Engineer: The target is a carboxypeptidase regulatory-like domain-containing protein from Planctomycetaceae, possibly just one domain of it: MRNRSGLLLLLVMLLCYGCGQPDDRLPTARVTGTIAFDGTPLTSGNIMFFPVSGGKHAVGMIGEDGAFHLSTYESGDGAVPGKHKVVIQVSHGSPDGTAVPVKTSSIPAKYSQRDTTTLTAEVAAEGANKLNLNMQP

The starting binder is a nanobody, numbered sequentially along its chain: QVQLVESGGGLVQPGGSLRLSCVASGFTFSSYVMNWFRQAPGKEREFVAGVGRRADPIYYADSVKGRFTVSRDDAKNTVYLQMNSLKPEDTGVYYCKRIDLKRGTYLWGQGTQVTVSS

Backbone model:
């Protein structure tokens, strides 16, 4: 096997990688964490990270003790680095627009929309991102 | 008898420190999320700090971050709040809160007064 043929194949793969990759895929960093409201961990719902500088948002399901992990393109791949606006969507409401019961809708509505949320997070490009987020009334 | 009893409050000058304790009895302390809340005169109770079942995660209100430290000692059934660099705005009654995530219920302590004044 010739080393120059292997090097040429590597260079072609690198060029194809840069040219053949979808332009809308950005590098991501792993993100896990917890989400609480007023110090009480959530136990259900979805958390979404919208990158401020552009790119695809990340989504995670909120589980036991408020735990979540983010996925953007592939399961568990995290979020694009940088500052994000964080949106919380409570999953226990009627999907047909029926009013949510008062007890289950205690989280301020501002956290449910990208334009109104005051919750932000910073995703570092390197290392593990473990984010413990708390919403205030 | 299920109860939470706070102690360690008092009068302190600005810039001073206090350590609050909340001793739990009548339940398995290690199974619960524990929070500190405070209530200033004429205001609603507000979240201060919280600590998860395995001493993780830890949360702080923005107004106390960097100055207060919450911790727990499950062997003593106790949650602590170390309060440093105290300000007059920290004045209030401090309450310990137990959170039962499975039942969606809470238990409050009786509170301990903290007064930060010249």
């Amino acid at each position: 096997m010739r080393n120059r043929s292997g090097l040429l194949l590597l260079l072609v793969m690198l060029l194809c990688y840069g040219c053949g990759q979808p332009d809308d895929r950005l590098p991501t960093a792993r993100v896990t964490g917890t989400i609480a409201f007023d110090g009480t961990p959530l136990t259900s719902g979805n958390i979404m990270f919208f990158p401020v500088s552009g790119g695809k948002h990340a989504v995670g399901m909120i589980g036991e003790d408020g735990a979540f992990h983010l996925s953007t393109y592939e399961s568990g791949d995290g979020a694009v680095p940088g500052k994000h606006k964080v949106v919380i969507q409570v999953s226990h409401g009627s999907p047909d627009g029926t009013a949510v019961p008062v007890k289950t809708s205690s989280i301020p509505a501002k956290y449910s929309q990208r334009d109104t949320t005051t919750l932000t997070a910073e995703v570092a490009a390197e290392g593990a991102n473990k984010l413990n987020l708390n919403m205030q009334p | 008898q299920v109860q939470l009893v706070e102690s360690g409050g008092g009068l302190v000058q600005p810039g001073g420190s206090l350590r609050l304790s909340c001793v739990a009895s009548g339940f398995t302390f290690s199974s619960y999320v524990m929070n500190w809340f405070r209530q200033a005169p004429g205001k609603e109770r507000e979240f201060v700090a919280g600590v998860g079942r395995r001493a993780d995660p830890i949360y702080y209100a923005d107004s106390v971050k960097g100055r207060f430290t919450v911790s727990r000692d499950d062997a003593k059934n106790t949650v602590y709040l170390q309060m440093n660099s105290l300000k007059p705005e920290d004045t209030g009654v401090y309450y310990c809160k137990r959170i039962d995530l499975k039942r969606g219920t809470y238990l409050w302590g009786q509170g301990t007064q903290v007064t930060v004044s010249s």

How does it sit?

Analyst: All structures and outcomes here are computed, with no affinity measured. The nanobody covers the target's D38–P41 loop and neighbouring strands. In CDR1, V33 rests on target P41, and N35 hydrogen-bonds to the backbone of target G39. Framework F37 and F47 meet target D38, while CDR3's I99 and L101 lie against target T40 and P41, respectively. In CDR2, Y59 hydrogen-bonds to target T34 and lies along A36 and N132–N134. Binder R53 forms salt bridges with target E64 and D65, as D56 does with target K130.

Engineer: What does N35→L do in CDR1?

Analyst: Computed binding goes down sharply, and the variant has no reliable pose. Leucine is similar in size to asparagine but cannot hydrogen-bond to target G39. A greasy group beside that polar backbone is probably a poor fit.

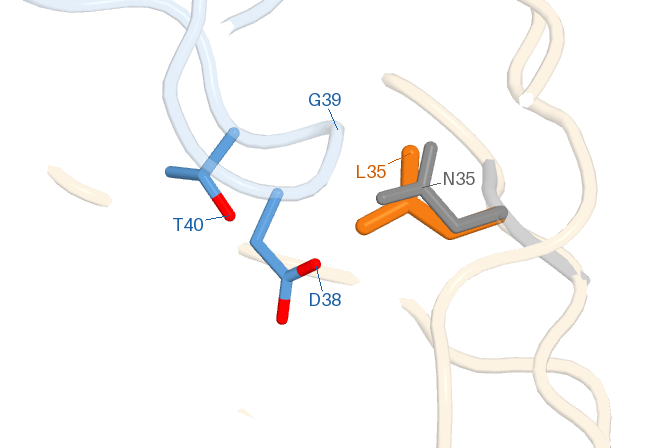
N35→L, laid onto the earlier pose near target D38, G39 and T40, with the old side chain gray, the new one orange and target residues blue. Only one of the repeated predictions is pictured each time, with dashes for its possible hydrogen bonds; some don't hold up in repeat predictions, and the text doesn't count them.

Engineer: And N35→S together with Y106→T in CDR3?

Analyst: Predicted binding is essentially unchanged. Serine gives up the contact with target G39, and threonine loses tyrosine's faint touch on target T40. Binder F37 leaves target D38, while binder D62 gains a hydrogen bond to target Q136. The bond from N35 thus seems dispensable with a small polar substitute, at least in this pairing. The starting design remains the parent sequence.

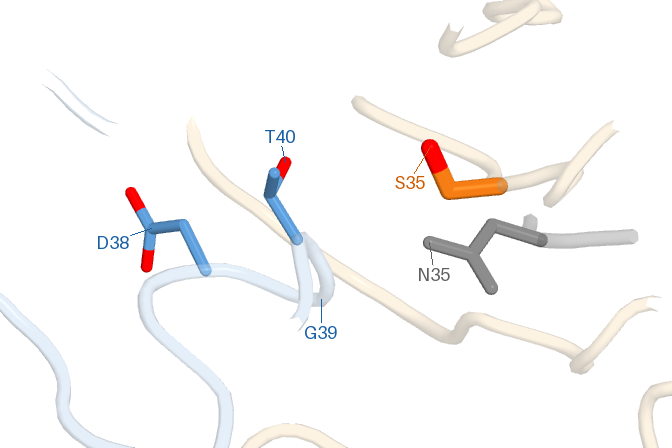
N35→S beside target D38, G39 and T40.

Engineer: What about Y106→K alone?

Analyst: Predicted binding is greatly reduced, with no dependable placement on the target. Tyrosine only grazes target T40, and threonine is tolerated in the previous pair, so lost contact hardly explains this. The positive charge may be unwelcome here.

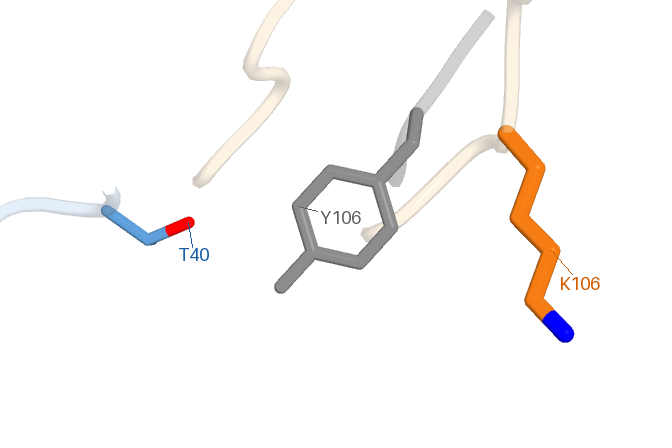
Y106→K, overlaid on the earlier pose, near target T40.

Engineer: How does I58→T in CDR2 fare?

Analyst: Computed binding goes up, and this becomes the parent sequence. Both residues merely brush target N132, though binder D62 gains a hydrogen bond to target Q136. Threonine keeps isoleucine's branching while adding polarity, but the local contacts don't explain the gain.

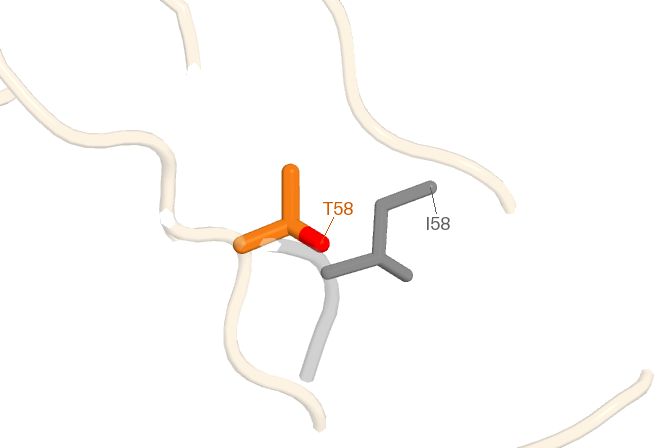
I58→T, with no target residue near enough to draw.

Engineer: Suppose R53→K in CDR2 comes with L101→E in CDR3.

Analyst: Computed binding goes down steeply, and no convincing pose emerges. In the parent sequence, R53 pairs with target E64 and D65, while L101 lies against target P41, D65 and P101. Lysine keeps the charge with different geometry, and glutamate would bring a negative charge close to target D65. Repulsion is plausible, but the replacements cannot be judged separately.

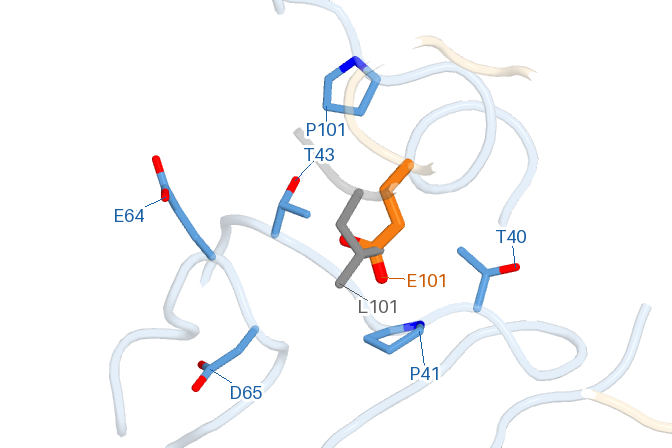
L101→E among target T40, P41, T43, E64, D65 and P101.

Engineer: What about G52→L in CDR2 with G104→N in CDR3?

Analyst: Predicted binding is improved, and both replacements enter the parent sequence. The glycines offer little contact, whereas L52 reaches target T34 and P41, and N104 settles against target P101. Binder Y59 also shifts, leaving target T34 and L133 to hydrogen-bond with the backbone of target G39. Filling empty space probably helps, though neither replacement can take the credit alone.

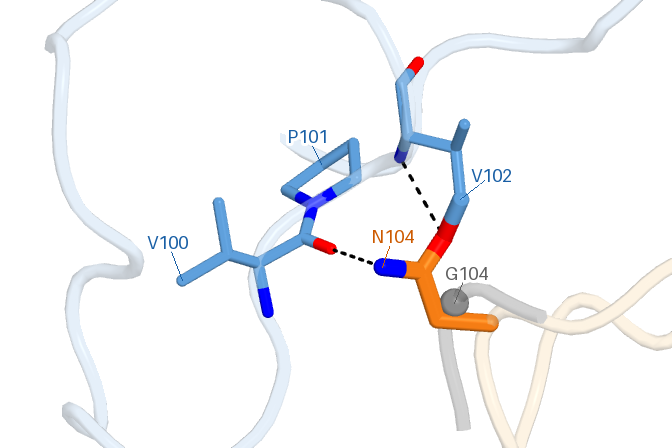
G104→N beside target V100, P101 and V102.

Engineer: What happens with Y59→H in CDR2?

Analyst: Predicted binding is reduced substantially. Tyrosine spans target A36, N132 and G39. Histidine hydrogen-bonds to target T34 and the L133 backbone instead, and binder P57 meets T34, but the link to G39 is gone. I infer that the shorter ring cannot bridge the strands and the loop.

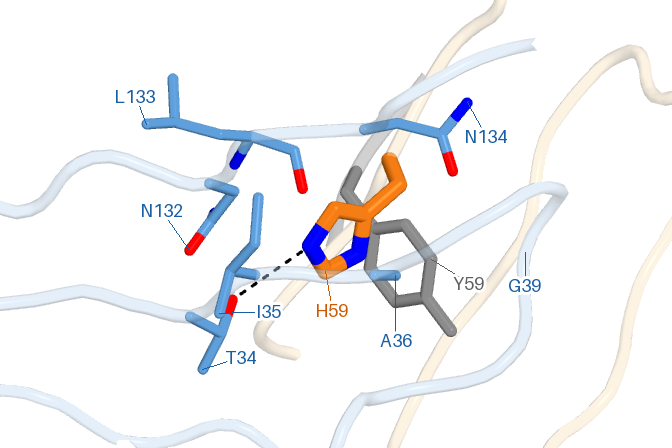
Y59→H with target T34, I35, A36, G39 and N132–N134.

Engineer: And R53→A?

Analyst: Computed binding goes down, though less drastically. Alanine loses the salt bridges to target E64 and D65. Neighbouring binder R54 picks up D65, which may cushion the loss of a positive charge facing this acidic patch.

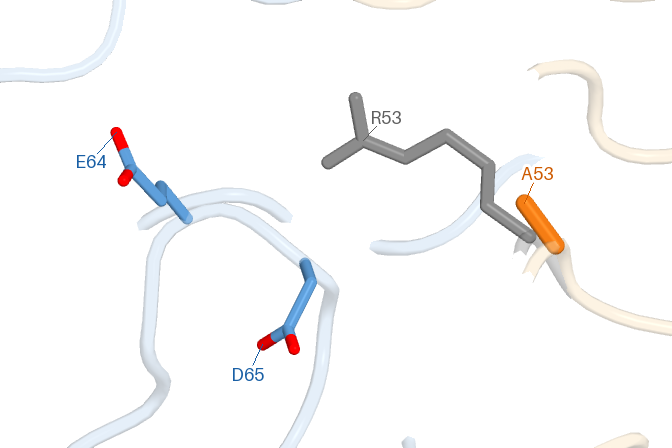
R53→A opposite target E64 and D65.

Engineer: What does N35→D give?

Analyst: Predicted binding is heavily reduced, and the pose becomes uncertain. Aspartate has asparagine's shape but lacks its hydrogen-bond donor, and it would place a negative charge near target G39 and D38. Taken with leucine and serine, this suggests the site prefers neutral polar side chains.

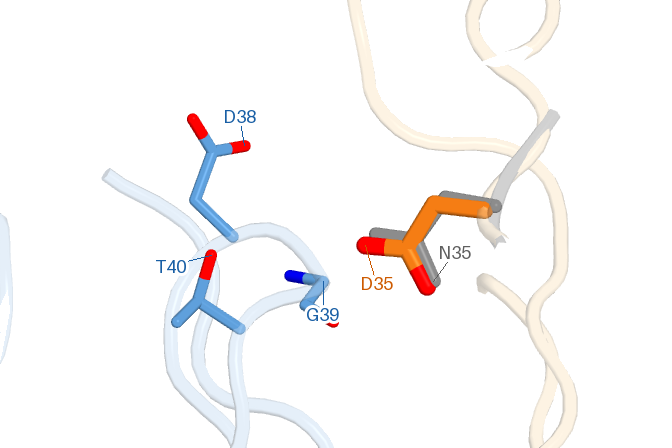
N35→D, superimposed on the earlier pose, by target D38, G39 and T40.

Engineer: How about L52→Q with Y59→S?

Analyst: Computed binding goes down a long way. Glutamine trades leucine's contact with target T34 and P41 for a hydrogen bond to the backbone of target D65. Serine retains target N132 but loses A36 and G39. Binder P57 gains contact with target T34, yet the loss of hydrophobic and aromatic surface probably outweighs this. Either replacement could be responsible.

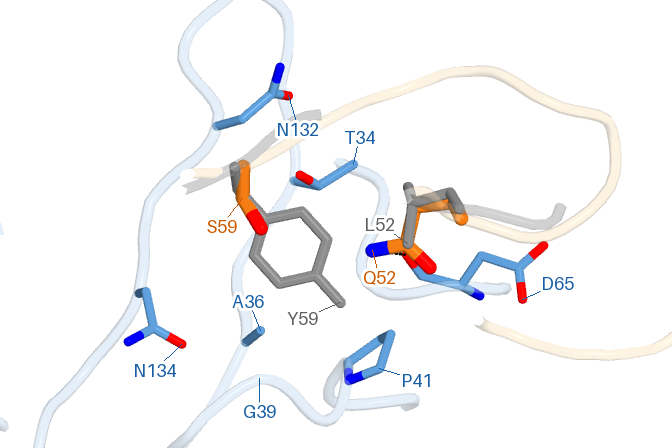
Y59→S and L52→Q with target T34, A36, G39, P41, D65, N132 and N134.

Engineer: Does reversing a CDR3 charge with K102→E matter?

Analyst: Predicted binding is effectively unchanged, and the parent sequence keeps lysine. Neither side chain holds a lasting contact with the target, so this position probably faces solvent.

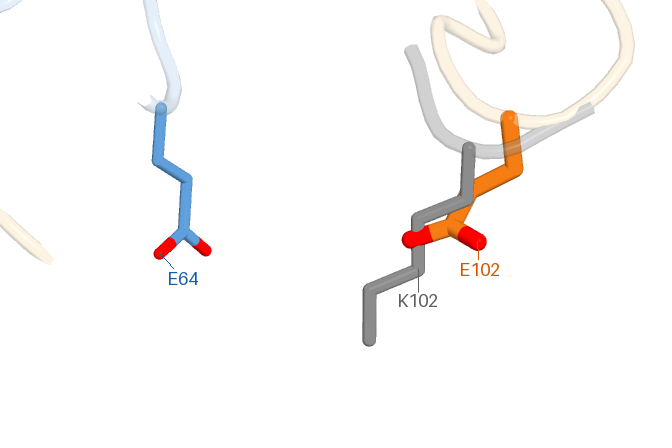
K102→E, shown with target E64.

Engineer: What if Y59→H is paired with L101→I?

Analyst: Predicted binding is again greatly reduced. Histidine lies along the target strands, bonding to T34 and the L133 backbone but missing G39. Isoleucine keeps target P41 and loses D65, which binder R54 engages. Histidine alone already causes a large drop, so isoleucine's own effect is unclear.

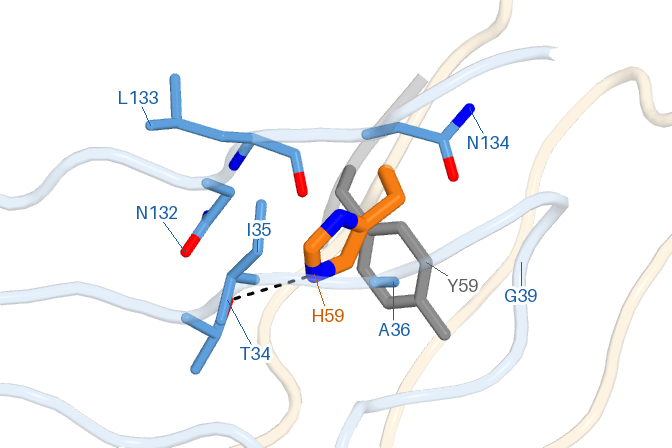
Y59→H against target T34, I35, A36, G39, N132, L133 and N134.

Engineer: What about I99→Y in CDR3?

Analyst: Computed binding goes down severely, leaving no trustworthy pose. Isoleucine sits against target T40, and a long aromatic side chain may simply not fit there.

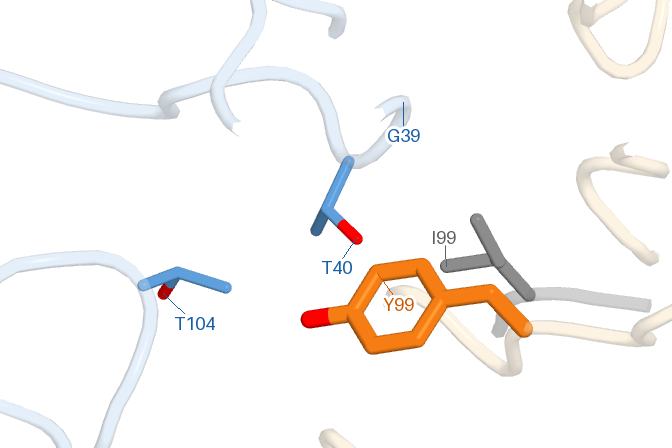
I99→Y with target G39, T40 and T104.

Engineer: And P57→V in CDR2?

Analyst: Predicted binding is improved, and valine joins the parent sequence. By this stage proline only skims target N132, whereas valine rests on target T34. Its methyl groups may suit the threonine's nonpolar side, and removing proline may also let the backbone adjust.

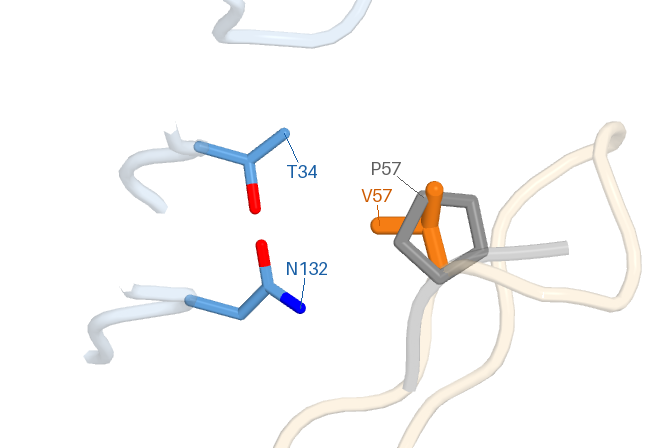
P57→V next to target T34 and N132.

Engineer: How does I99→L compare?

Analyst: Computed binding goes down markedly. Leucine touches target T40 just as isoleucine does, so the contacts offer no explanation. Together with the tyrosine variant, it suggests that isoleucine's particular shape, branched close to the backbone, matters.

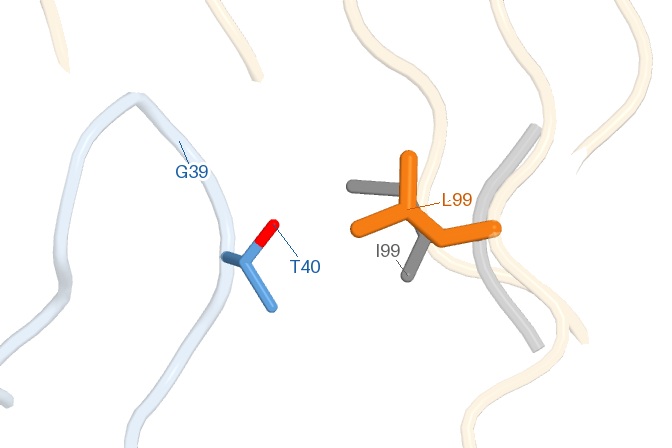
I99→L beside target G39 and T40.

Engineer: What does V33→M do in CDR1?

Analyst: Predicted binding is reduced by a wide margin. Methionine still meets target P41, but binder N35 stops nestling against target G39, and binder F37 loses target D38. Binder Y59 gives up its hydrogen bond to G39 and returns to target T34 and L133. The longer side chain probably pushes the loop away.

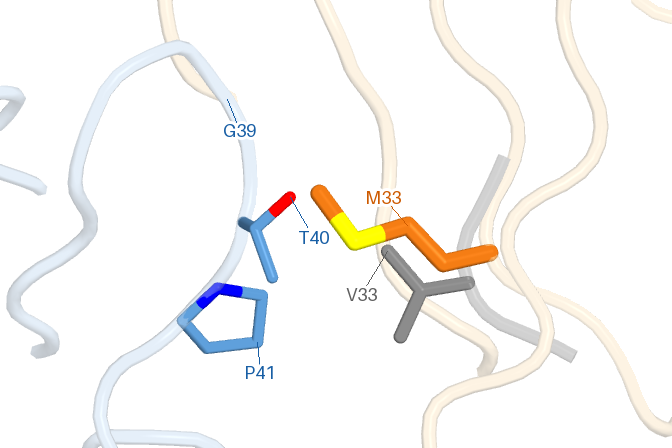
V33→M near target G39, T40 and P41.

Engineer: Which design comes out best overall?

Analyst: The one carrying G52→L, P57→V, I58→T and G104→N: QVQLVESGGGLVQPGGSLRLSCVASGFTFSSYVMNWFRQAPGKEREFVAGVLRRADVTYYADSVKGRFTVSRDDAKNTVYLQMNSLKPEDTGVYYCKRIDLKRNTYLWGQGTQVTVSS

Its predicted binding is greatly improved over the start, and the modelled interface is confident. In it, the backbone of binder T58 hydrogen-bonds to target N132, and binder N104 bonds to the backbone of target P101.

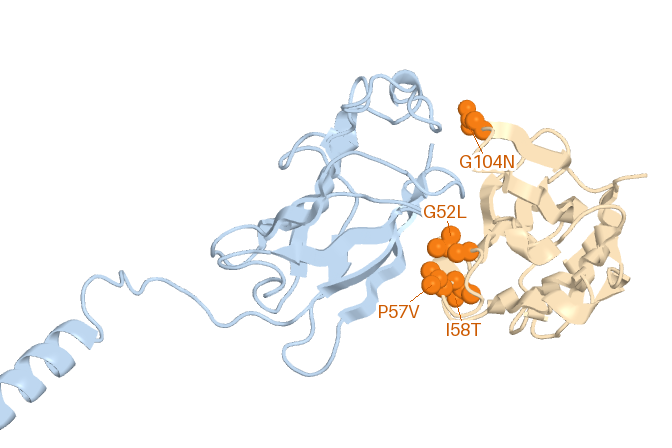
The whole final complex, with the target pale blue, the binder pale orange and side chains that differ from the start as orange spheres.

Engineer: So what does this target want from a binder?

Analyst: The predictions favor a close fit around the target's D38–P41 loop. On the binder, that means compact valine at 33 against target P41, isoleucine at 99 against T40, and a neutral polar residue at 35 facing G39. Framework phenylalanines 37 and 47 cover target D38, while tyrosine at 59 links the target's strands to the G39 backbone.

Around that core, they favor valine at 57 on target T34, threonine at 58, and arginine at 53 facing target D65. Leucine at 52 and asparagine at 104 are supported as a pair, reaching target P41 and P101. Leucine at 101 also covers target P41, though it is never replaced alone.

They disfavor longer or differently branched side chains at 33 and 99, leucine or aspartate at 35, shorter residues at 59, alanine at 53 and lysine at 106. Binder position 102 appears to accept either charge.